# Fitting a nanobody to translation initiation factor IF-1

This site on translation initiation factor IF-1 mixes greasy and acidic side chains along its strands and loops. A binder must cover the hydrocarbon while leaving nearby carboxylates and backbone groups with hydrogen-bond partners, whether protein or water. All structures and binding effects described here were computed, not measured.

Target sequence: MAKEELIEMDGVVTDVLPDSRFKVQLDNGHEVMAYSAGKMKKHRIRIMVGDRVDMEMTPYDLTKARITYRHKVGGPPGPVTGGGNRPPPRQPRRR

Starting nanobody: QVQLQESGGGLVQAGGSLRLTCALSERASGVFSMGWFRQPPGKEREFVASLDLIYGSTHYTDSVKGRFTISRDNAENTLYLQMNSLKTEDTAVYYCAASRKLIATRERDYDYWGQGTQVTVSS

Predicted starting complex, target first:
């Protein structure tokens, strides 16, 4: 592919697995395996069951998706800083 | 940029069928889902159906489930909406749309839009 053609998706975390991996259920019921890459996270962003996350996946490897953003319940949106991917900041007042 | 062109709209009696067609330009890389929206007279544009282009999963708004079928033809770069058992409340301008998201059911999820095709269902 000539460009960054990443498949964008979001869903709700249904399971927290070892090694910073997660099961995420998409709104159509499909489940994807997701991860937050990097070594021990200095930023301490904890992804928990029930969190809505934004993810991206390469069309060349459909076995896993990388979490790029976590939506906190009752708090402002914030990027996932787990080392593997750094999404652009979001404007809180627009949501 | 991705270009979308709808066709197949027209006038049909209630209970009838129509098939809408949406042709994509050959520059469709980076599109991972497609869908149909409709704008009834005097109302806001509303979601009808979507198809993910990776797993083939579909989603339909409740009012069209069992009557409408979204599908595609990869060889022709074409999206279809088969509309059966049409009702007068299905009268609307129908829009084809494409998204970089895998699952897209909201208007803001879609990045590319066609010009629309009129569907009119008479009683």
């Amino acid at each position: 592919m000539a460009k960054e053609e990443l498949i964008e998706m979001d869903g709700v975390v249904t399971d927290v697995l070892p090694d910073s991996r997660f099961k995420v259920q998409l709104d159509n019921g499909h489940e994807v395996m997701a991860y937050s890459a990097g070594k021990m996270k200095k930023h301490r962003i904890r992804i928990m069951v029930g969190d809505r996350v934004d993810m991206e996946m390469t069309p060349y490897d459909l076995t896993k998706a990388r979490i790029t953003y976590r939506h906190k319940v009752g708090g402002p949106p914030g990027p996932v800083t787990g080392g593997g991917n750094r999404p652009p900041p979001r404007q809180p007042r627009r949501r | 940029q991705v270009q979308l062109q709808e066709s197949g709209g027209g006038l049909v009696q209630a209970g009838g069928s129509l098939r809408l067609t949406c042709a994509l330009s050959e520059r469709a890389s980076g599109v991972f889902s497609m869908g149909w929206f409709r704008q009834p007279p005097g109302k806001e544009r509303e979601f009808v159906a979507s198809l993910d282009l990776i797993y083939g999963s579909t989603h339909y708004t409740d009012s069209v489930k069992g009557r409408f079928t979204i599908s595609r033809d990869n060889a022709e770069n074409t999206l279809y909406l088969q509309m059966n058992s049409l009702k007068t409340e299905d009268t609307a301008v129908y829009y084809c749309a494409a998204s970089r998201k895998l699952i897209a059911t909201r208007e803001r999820d879609y990045d590319y839009w066609g010009q629309g095709t009129q569907v009119t269902v008479s009683s």

Numbering runs sequentially along each chain, without an antibody scheme. Every replacement was in the nanobody, and each mutant was compared with the parent sequence, meaning the best design up to that point.

## 1. p.Leu102Ile

The predicted effect of p.Leu102Ile on binding was detrimental. In CDR3, Leu102 had packed against target Ile7 and Met9 and formed a backbone hydrogen bond with Glu8. The mutant had no reliable pose. Isoleucine branches closer to the backbone, which may have fitted poorly in these surroundings.

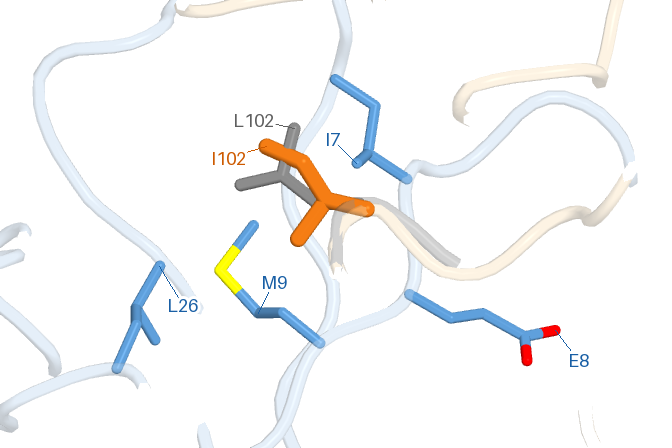
The p.Leu102Ile site beside target Ile7, Glu8 and Met9, with the old side chain gray, the new one orange and target residues blue. Throughout, dashed lines are the polar contacts of just the one model drawn; some don't hold up in repeat predictions, and the text doesn't count them.

## 2. p.Tyr55His

Applied to the parent sequence, p.Tyr55His was predicted to disfavor binding. Tyr55 in CDR2 had rested against target His30, whereas the mutant could not be placed confidently. A smaller, more polar ring perhaps offered too little hydrophobic surface.

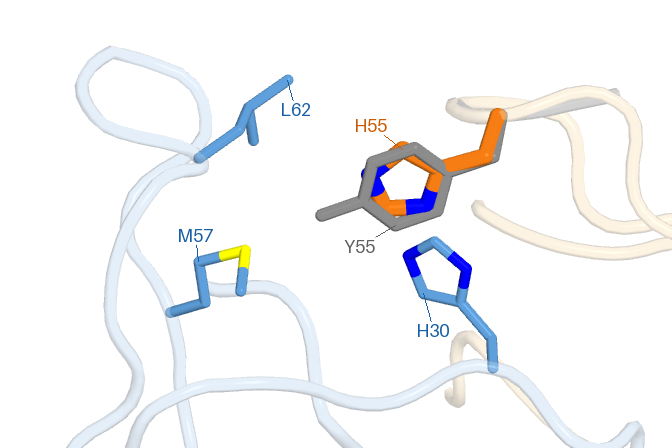
The p.Tyr55His site with target His30, Met57 and Leu62.

## 3. p.Phe32Leu

In the p.Phe32Leu mutant, the modelled interaction was weakened. The CDR1 phenylalanine had spanned target Glu5, Leu6, Ile7 and Pro59. Leucine left the pose uncertain, suggesting that this patch needed the ring's broad face as well as its hydrophobicity.

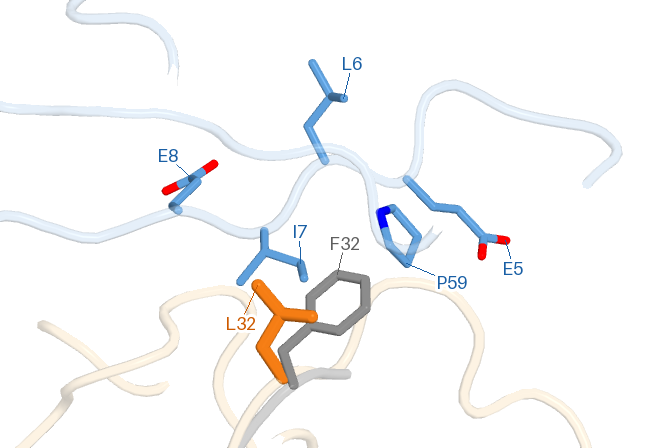
An overlay of p.Phe32Leu on the parent pose, near target Glu5, Leu6, Ile7 and Pro59.

## 4. p.Ile103Leu

The p.Ile103Leu replacement was roughly neutral for predicted affinity. Both isomers packed against target Leu26 and Asn28 from CDR3. Elsewhere, binder Tyr55 reached target Leu26 while binder Ile54 lost target Leu62. With no clear gain, the starting design remained the parent sequence.

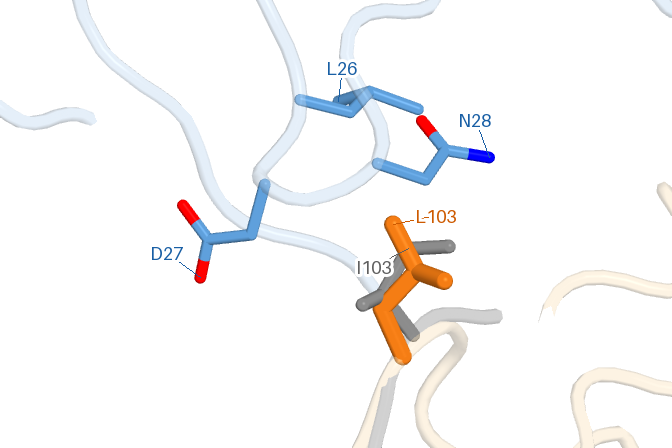
The p.Ile103Leu site with target Leu26, Asp27 and Asn28.

## 5. p.Tyr55Phe/p.Leu102Ile/p.Ile103Thr

Compared with the parent sequence, p.Tyr55Phe/p.Leu102Ile/p.Ile103Thr produced much tighter predicted binding, and all three were carried forward. Lacking the hydroxyl, Phe55 added hydrophobic target Val32 and Met57 to its His30 contact. Thr103 kept target Leu26 and Asn28, added Met9, Asp10 and Asp27, and hydrogen-bonded to Asp10's side chain and backbone, something isoleucine's hydrocarbon side chain cannot do.

Ile102 retained leucine's contacts, and both its backbone and binder Asp52 gained hydrogen bonds to target Asn28. No single replacement could be credited, but Ile102 had been unfavorable alone, so its effect apparently depended on its companions.

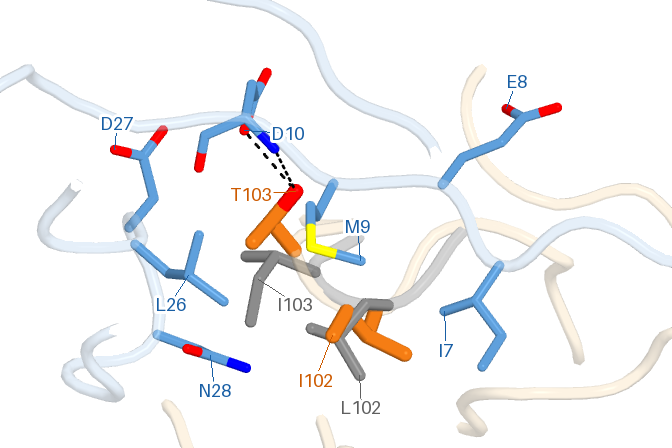
The p.Leu102Ile and p.Ile103Thr sites near target Ile7, Met9, Asp10 and Asn28, with the old binder laid onto the new pose.

## 6. p.Asp52Asn/p.Phe55Trp/p.Ile102Tyr

Once p.Asp52Asn/p.Phe55Trp/p.Ile102Tyr was made, the computed interaction was severely undermined. No dependable pose emerged. Two larger rings may have crowded the hydrophobic contacts, or neutralizing CDR2's Asp52 may have weakened its hydrogen bond to target Asn28.

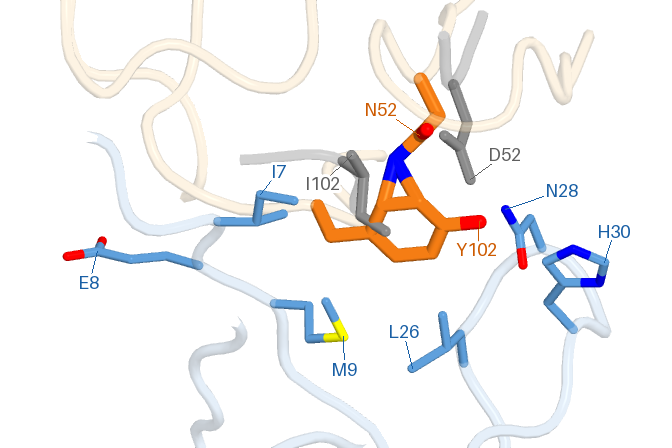
The p.Asp52Asn and p.Ile102Tyr sites with target Ile7, Met9, Asn28 and His30.

## 7. p.Arg100Glu/p.Arg106Asn

The predicted effect of p.Arg100Glu/p.Arg106Asn was strongly detrimental, leaving no trustworthy pose. In CDR3, Arg100 had paired backbones with target Glu8, while Arg106 had no stable contact. Repulsion between the new glutamate and this acidic strand was a plausible, though unisolated, cause.

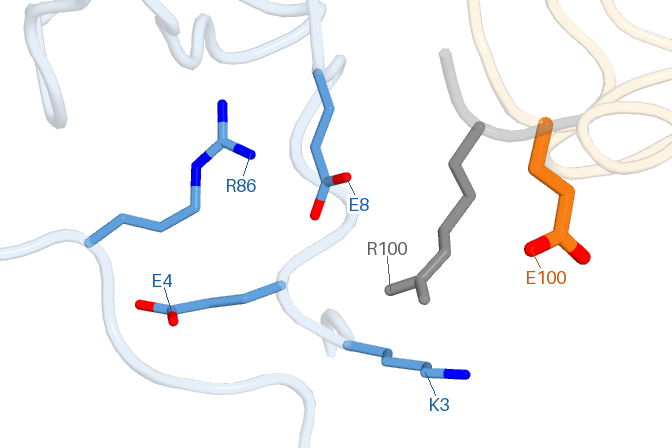
The p.Arg100Glu site with target Lys3, Glu4, Glu8 and Arg86.

## 8. p.Gly30Lys/p.Ile102Val

Applied to the parent sequence, p.Gly30Lys/p.Ile102Val strongly disfavored modelled binding. CDR1 position 30 only grazed target Glu4 before and after. Valine, one carbon shorter than isoleucine, kept target Met9 but lost Ile7 and the hydrogen bonds to Glu8 and Asn28. The pose shifted and binder Arg100 also lost its backbone bond, suggesting an underfilled anchor.

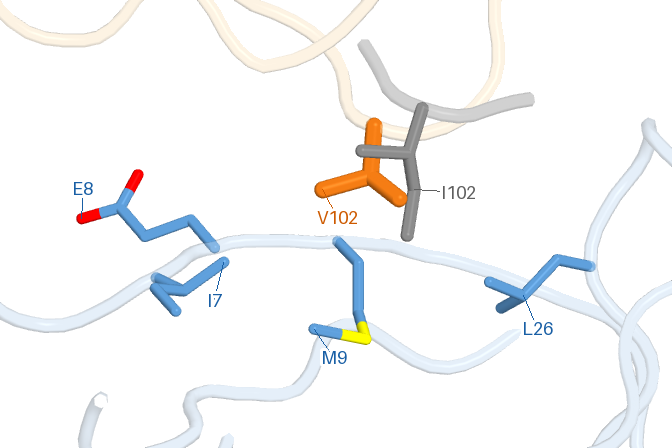
The p.Ile102Val site near target Ile7, Glu8 and Met9, with the old binder laid onto the new pose.

## 9. p.Ile102Met/p.Arg106His

In the p.Ile102Met/p.Arg106His mutant, the predicted interaction was greatly weakened. Met102 kept target Ile7, Glu8 and Met9 but lost the Asn28 hydrogen bond, and His106 made no lasting contact. Binder Arg100 gained a salt bridge to target Glu5 but lost its backbone bond to Glu8. Flexible methionine may have braced the loop less well.

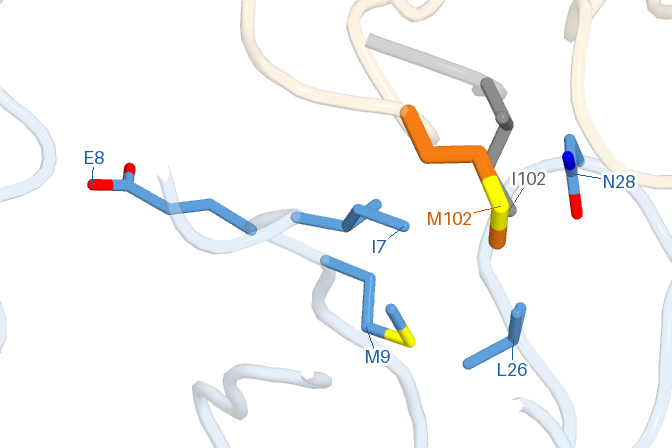
The p.Ile102Met site with target Ile7, Glu8, Met9 and Asn28.

## 10. p.Phe32Met/p.Arg106Lys

The p.Phe32Met/p.Arg106Lys pair reduced predicted affinity. Met32 gave up the ring's packing on target Glu5, Leu6 and Ile7, and position 106 stayed unengaged. The binder moved, bringing its Ser57 to target His30 but breaking its Lys101 salt bridge to target Asp10. As with leucine, losing the ring seemed costly.

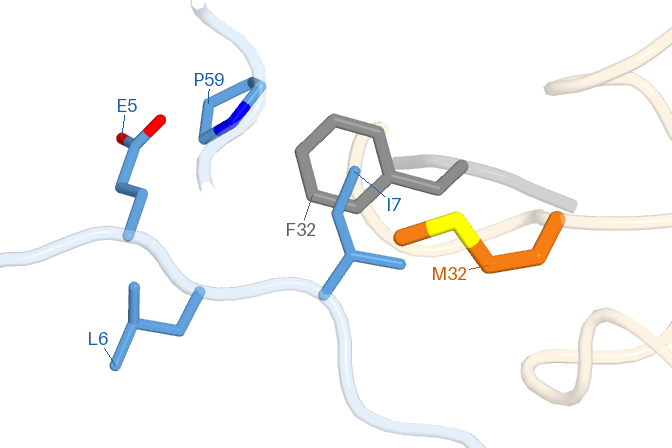
The p.Phe32Met site with target Glu5, Leu6, Ile7 and Pro59.

## 11. p.Arg106Thr

Compared with the parent sequence, p.Arg106Thr produced tighter predicted binding and was retained. Neither the arginine nor the smaller, uncharged threonine touched the target consistently, so the contacts did not explain the gain.

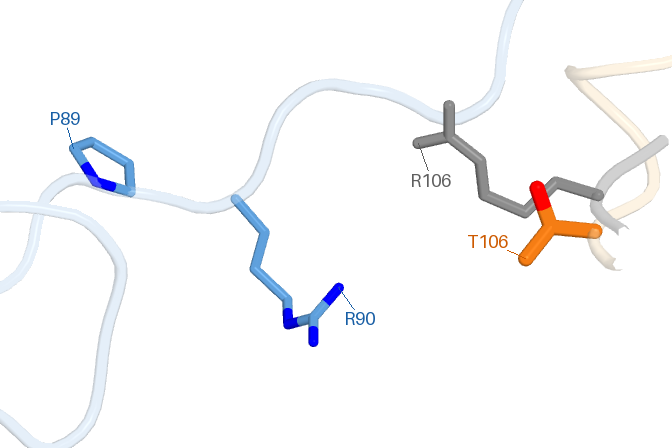
The p.Arg106Thr site with target Pro89 and Arg90.

## 12. p.Phe55Leu/p.Thr58Ser/p.Arg100Pro

Once p.Phe55Leu/p.Thr58Ser/p.Arg100Pro was made, the modelled interaction was badly undermined and the pose became uncertain. Arg100 had formed a salt bridge with target Glu5 and a backbone bond with Glu8, but proline has neither charge nor an amide hydrogen. Leu55 also removed the ring covering target His30, Val32 and Met57. Either could have mattered more than CDR2's Thr58, which had merely brushed target Asn28.

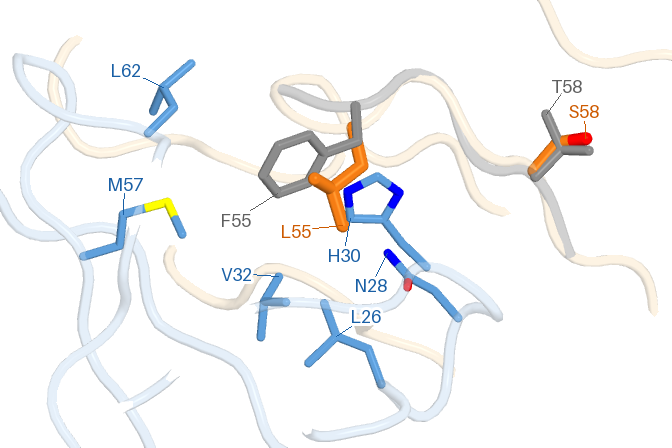
An overlay of p.Phe55Leu and p.Thr58Ser on the parent pose, near target Asn28, His30, Val32 and Met57.

## 13. p.Ser29Arg/p.Phe55Tyr/p.Thr58Tyr

The computed effect of p.Ser29Arg/p.Phe55Tyr/p.Thr58Tyr on binding was detrimental. CDR1 position 29 traded a glancing contact with target Glu5 for one with Lys3, and Tyr58 found no steady partner. Tyr55 lost target Met57, perhaps because its hydroxyl suited that nonpolar spot poorly. Binder Ile102 also lost its bond to target Asn28.

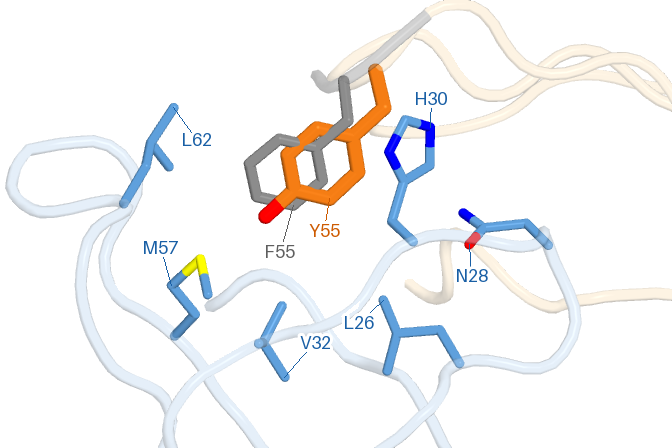
The p.Phe55Tyr site with target His30, Val32 and Met57.

## 14. p.Ser29Ala/p.Asp52Glu

Applied to the parent sequence, p.Ser29Ala/p.Asp52Glu was predicted to disfavor binding strongly, with no convincing pose. Ser29 had scarcely met target Glu5, whereas Asp52 had hydrogen-bonded to target Asn28. Glutamate's extra methylene may have misplaced the carboxylate, although that replacement was not tested alone.

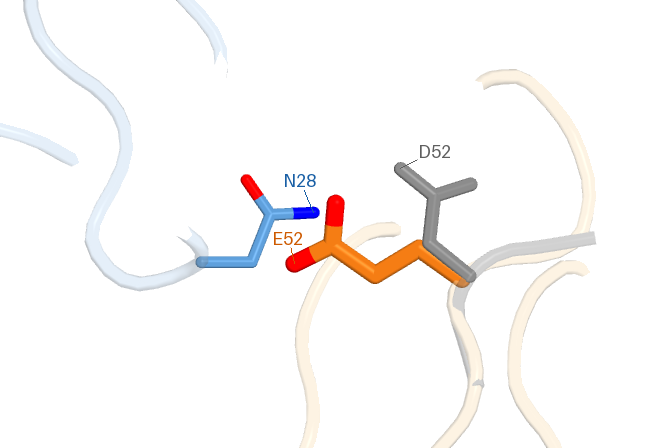
An overlay of p.Asp52Glu on the parent pose, beside target Asn28.

## 15. p.Phe55Tyr/p.Ile102Leu

In the p.Phe55Tyr/p.Ile102Leu mutant, which restored two starting residues, the predicted interaction was greatly weakened. Tyr55 hydrogen-bonded to target Leu62's backbone but again lost Met57. Leu102 lost the bond to target Asn28, and binder Phe32 slipped off target Leu6 and Pro59. Thr103 thus appeared insufficient without at least one of the replacements it had arrived with.

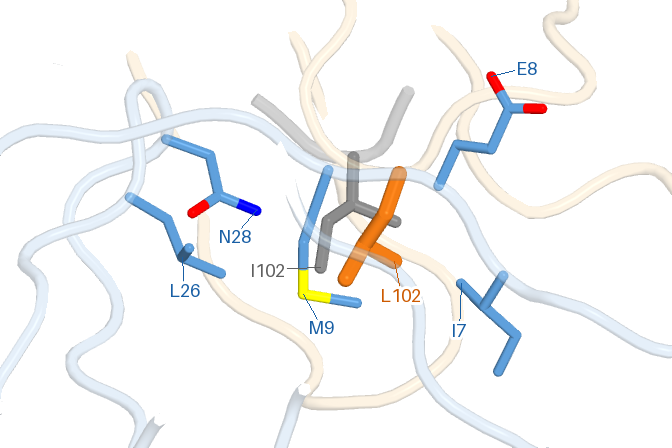
The p.Ile102Leu site with target Ile7, Glu8, Met9 and Asn28.

## 16. p.Ile102Thr

The p.Ile102Thr replacement sharply reduced predicted affinity. Threonine preserved target Ile7 packing and both backbone hydrogen bonds, but lost Met9 as the pose shifted. Since it shares isoleucine's beta branch, this single change suggested that hydrophobic bulk mattered too.

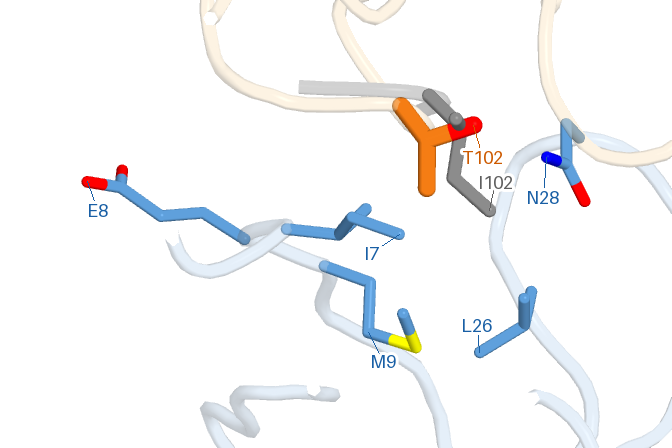
The p.Ile102Thr site with target Ile7, Glu8, Met9 and Asn28.

## 17. p.Lys101Asn/p.Asp111Leu

Compared with the parent sequence, p.Lys101Asn/p.Asp111Leu produced tighter predicted binding, and both were kept. In CDR3, Asn101 still packed on target Glu8 and exchanged lysine's salt bridge to Asp10 for a hydrogen bond, while binder Thr103 lost its bond to that side chain. Position 111 had no persistent contact either way. Removing a negative charge might have suited this acidic site, but the contacts left the gain unexplained.

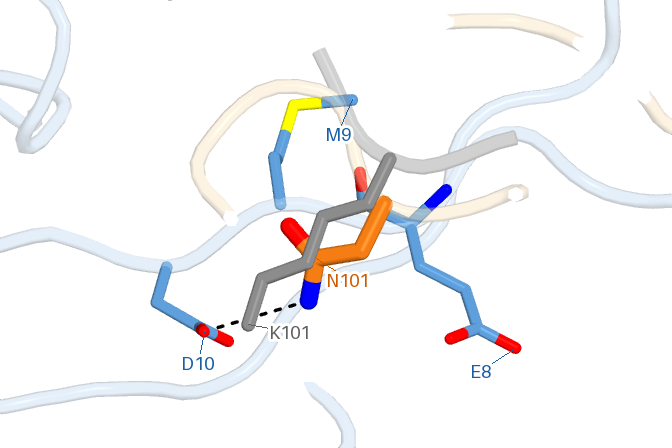
The p.Lys101Asn site with target Glu8, Met9 and Asp10.

## The final design and the target's preferences

The best design carried p.Tyr55Phe/p.Lys101Asn/p.Leu102Ile/p.Ile103Thr/p.Arg106Thr/p.Asp111Leu. It had a confidently modelled interface and was predicted to bind far better than the start.

Final nanobody: QVQLQESGGGLVQAGGSLRLTCALSERASGVFSMGWFRQPPGKEREFVASLDLIFGSTHYTDSVKGRFTISRDNAENTLYLQMNSLKTEDTAVYYCAASRNITATTERDYLYWGQGTQVTVSS

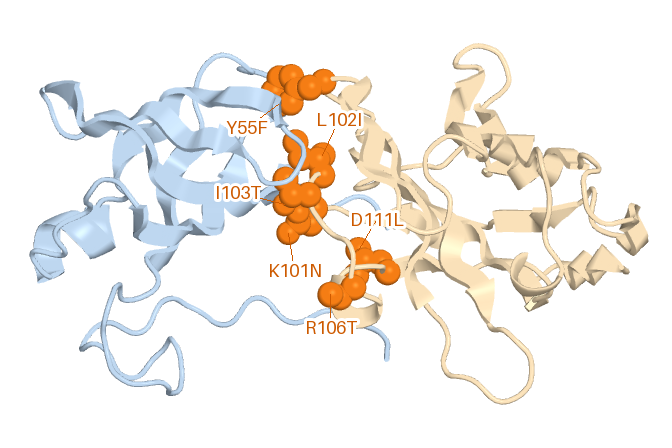
The final complex, with the target pale blue, the binder pale orange and side chains that differ from the start as orange spheres.

The predictions favored hydrophobic anchors of closely matched shape: binder Phe32 across target Glu5 to Ile7 and Pro59, and binder Phe55 against target His30, Val32 and Met57. Binder Ile102 suited target Ile7 and Met9, though only once Phe55 and Thr103 accompanied it. Binder Ile54, never varied, covered target Ile7 and Leu62.

Around these anchors, the favored design paired the backbones of binder Arg100 and Ile102 with target Glu8, while the arginine's charge met Glu5 and Glu8. Short polar binder residues supplied further hydrogen bonds: Asp52 to target Asn28, and Asn101 and Thr103 to target Asp10. Thr106 helped for reasons unclear, and Leu111's own contribution was unknown.

The predictions argued against removing the ring at binder position 32, departing from phenylalanine at 55, or making 102 smaller, more polar or differently shaped in the final setting. Changing Asp52 or putting glutamate or proline at 100 also looked best avoided, although that evidence came only from combined replacements.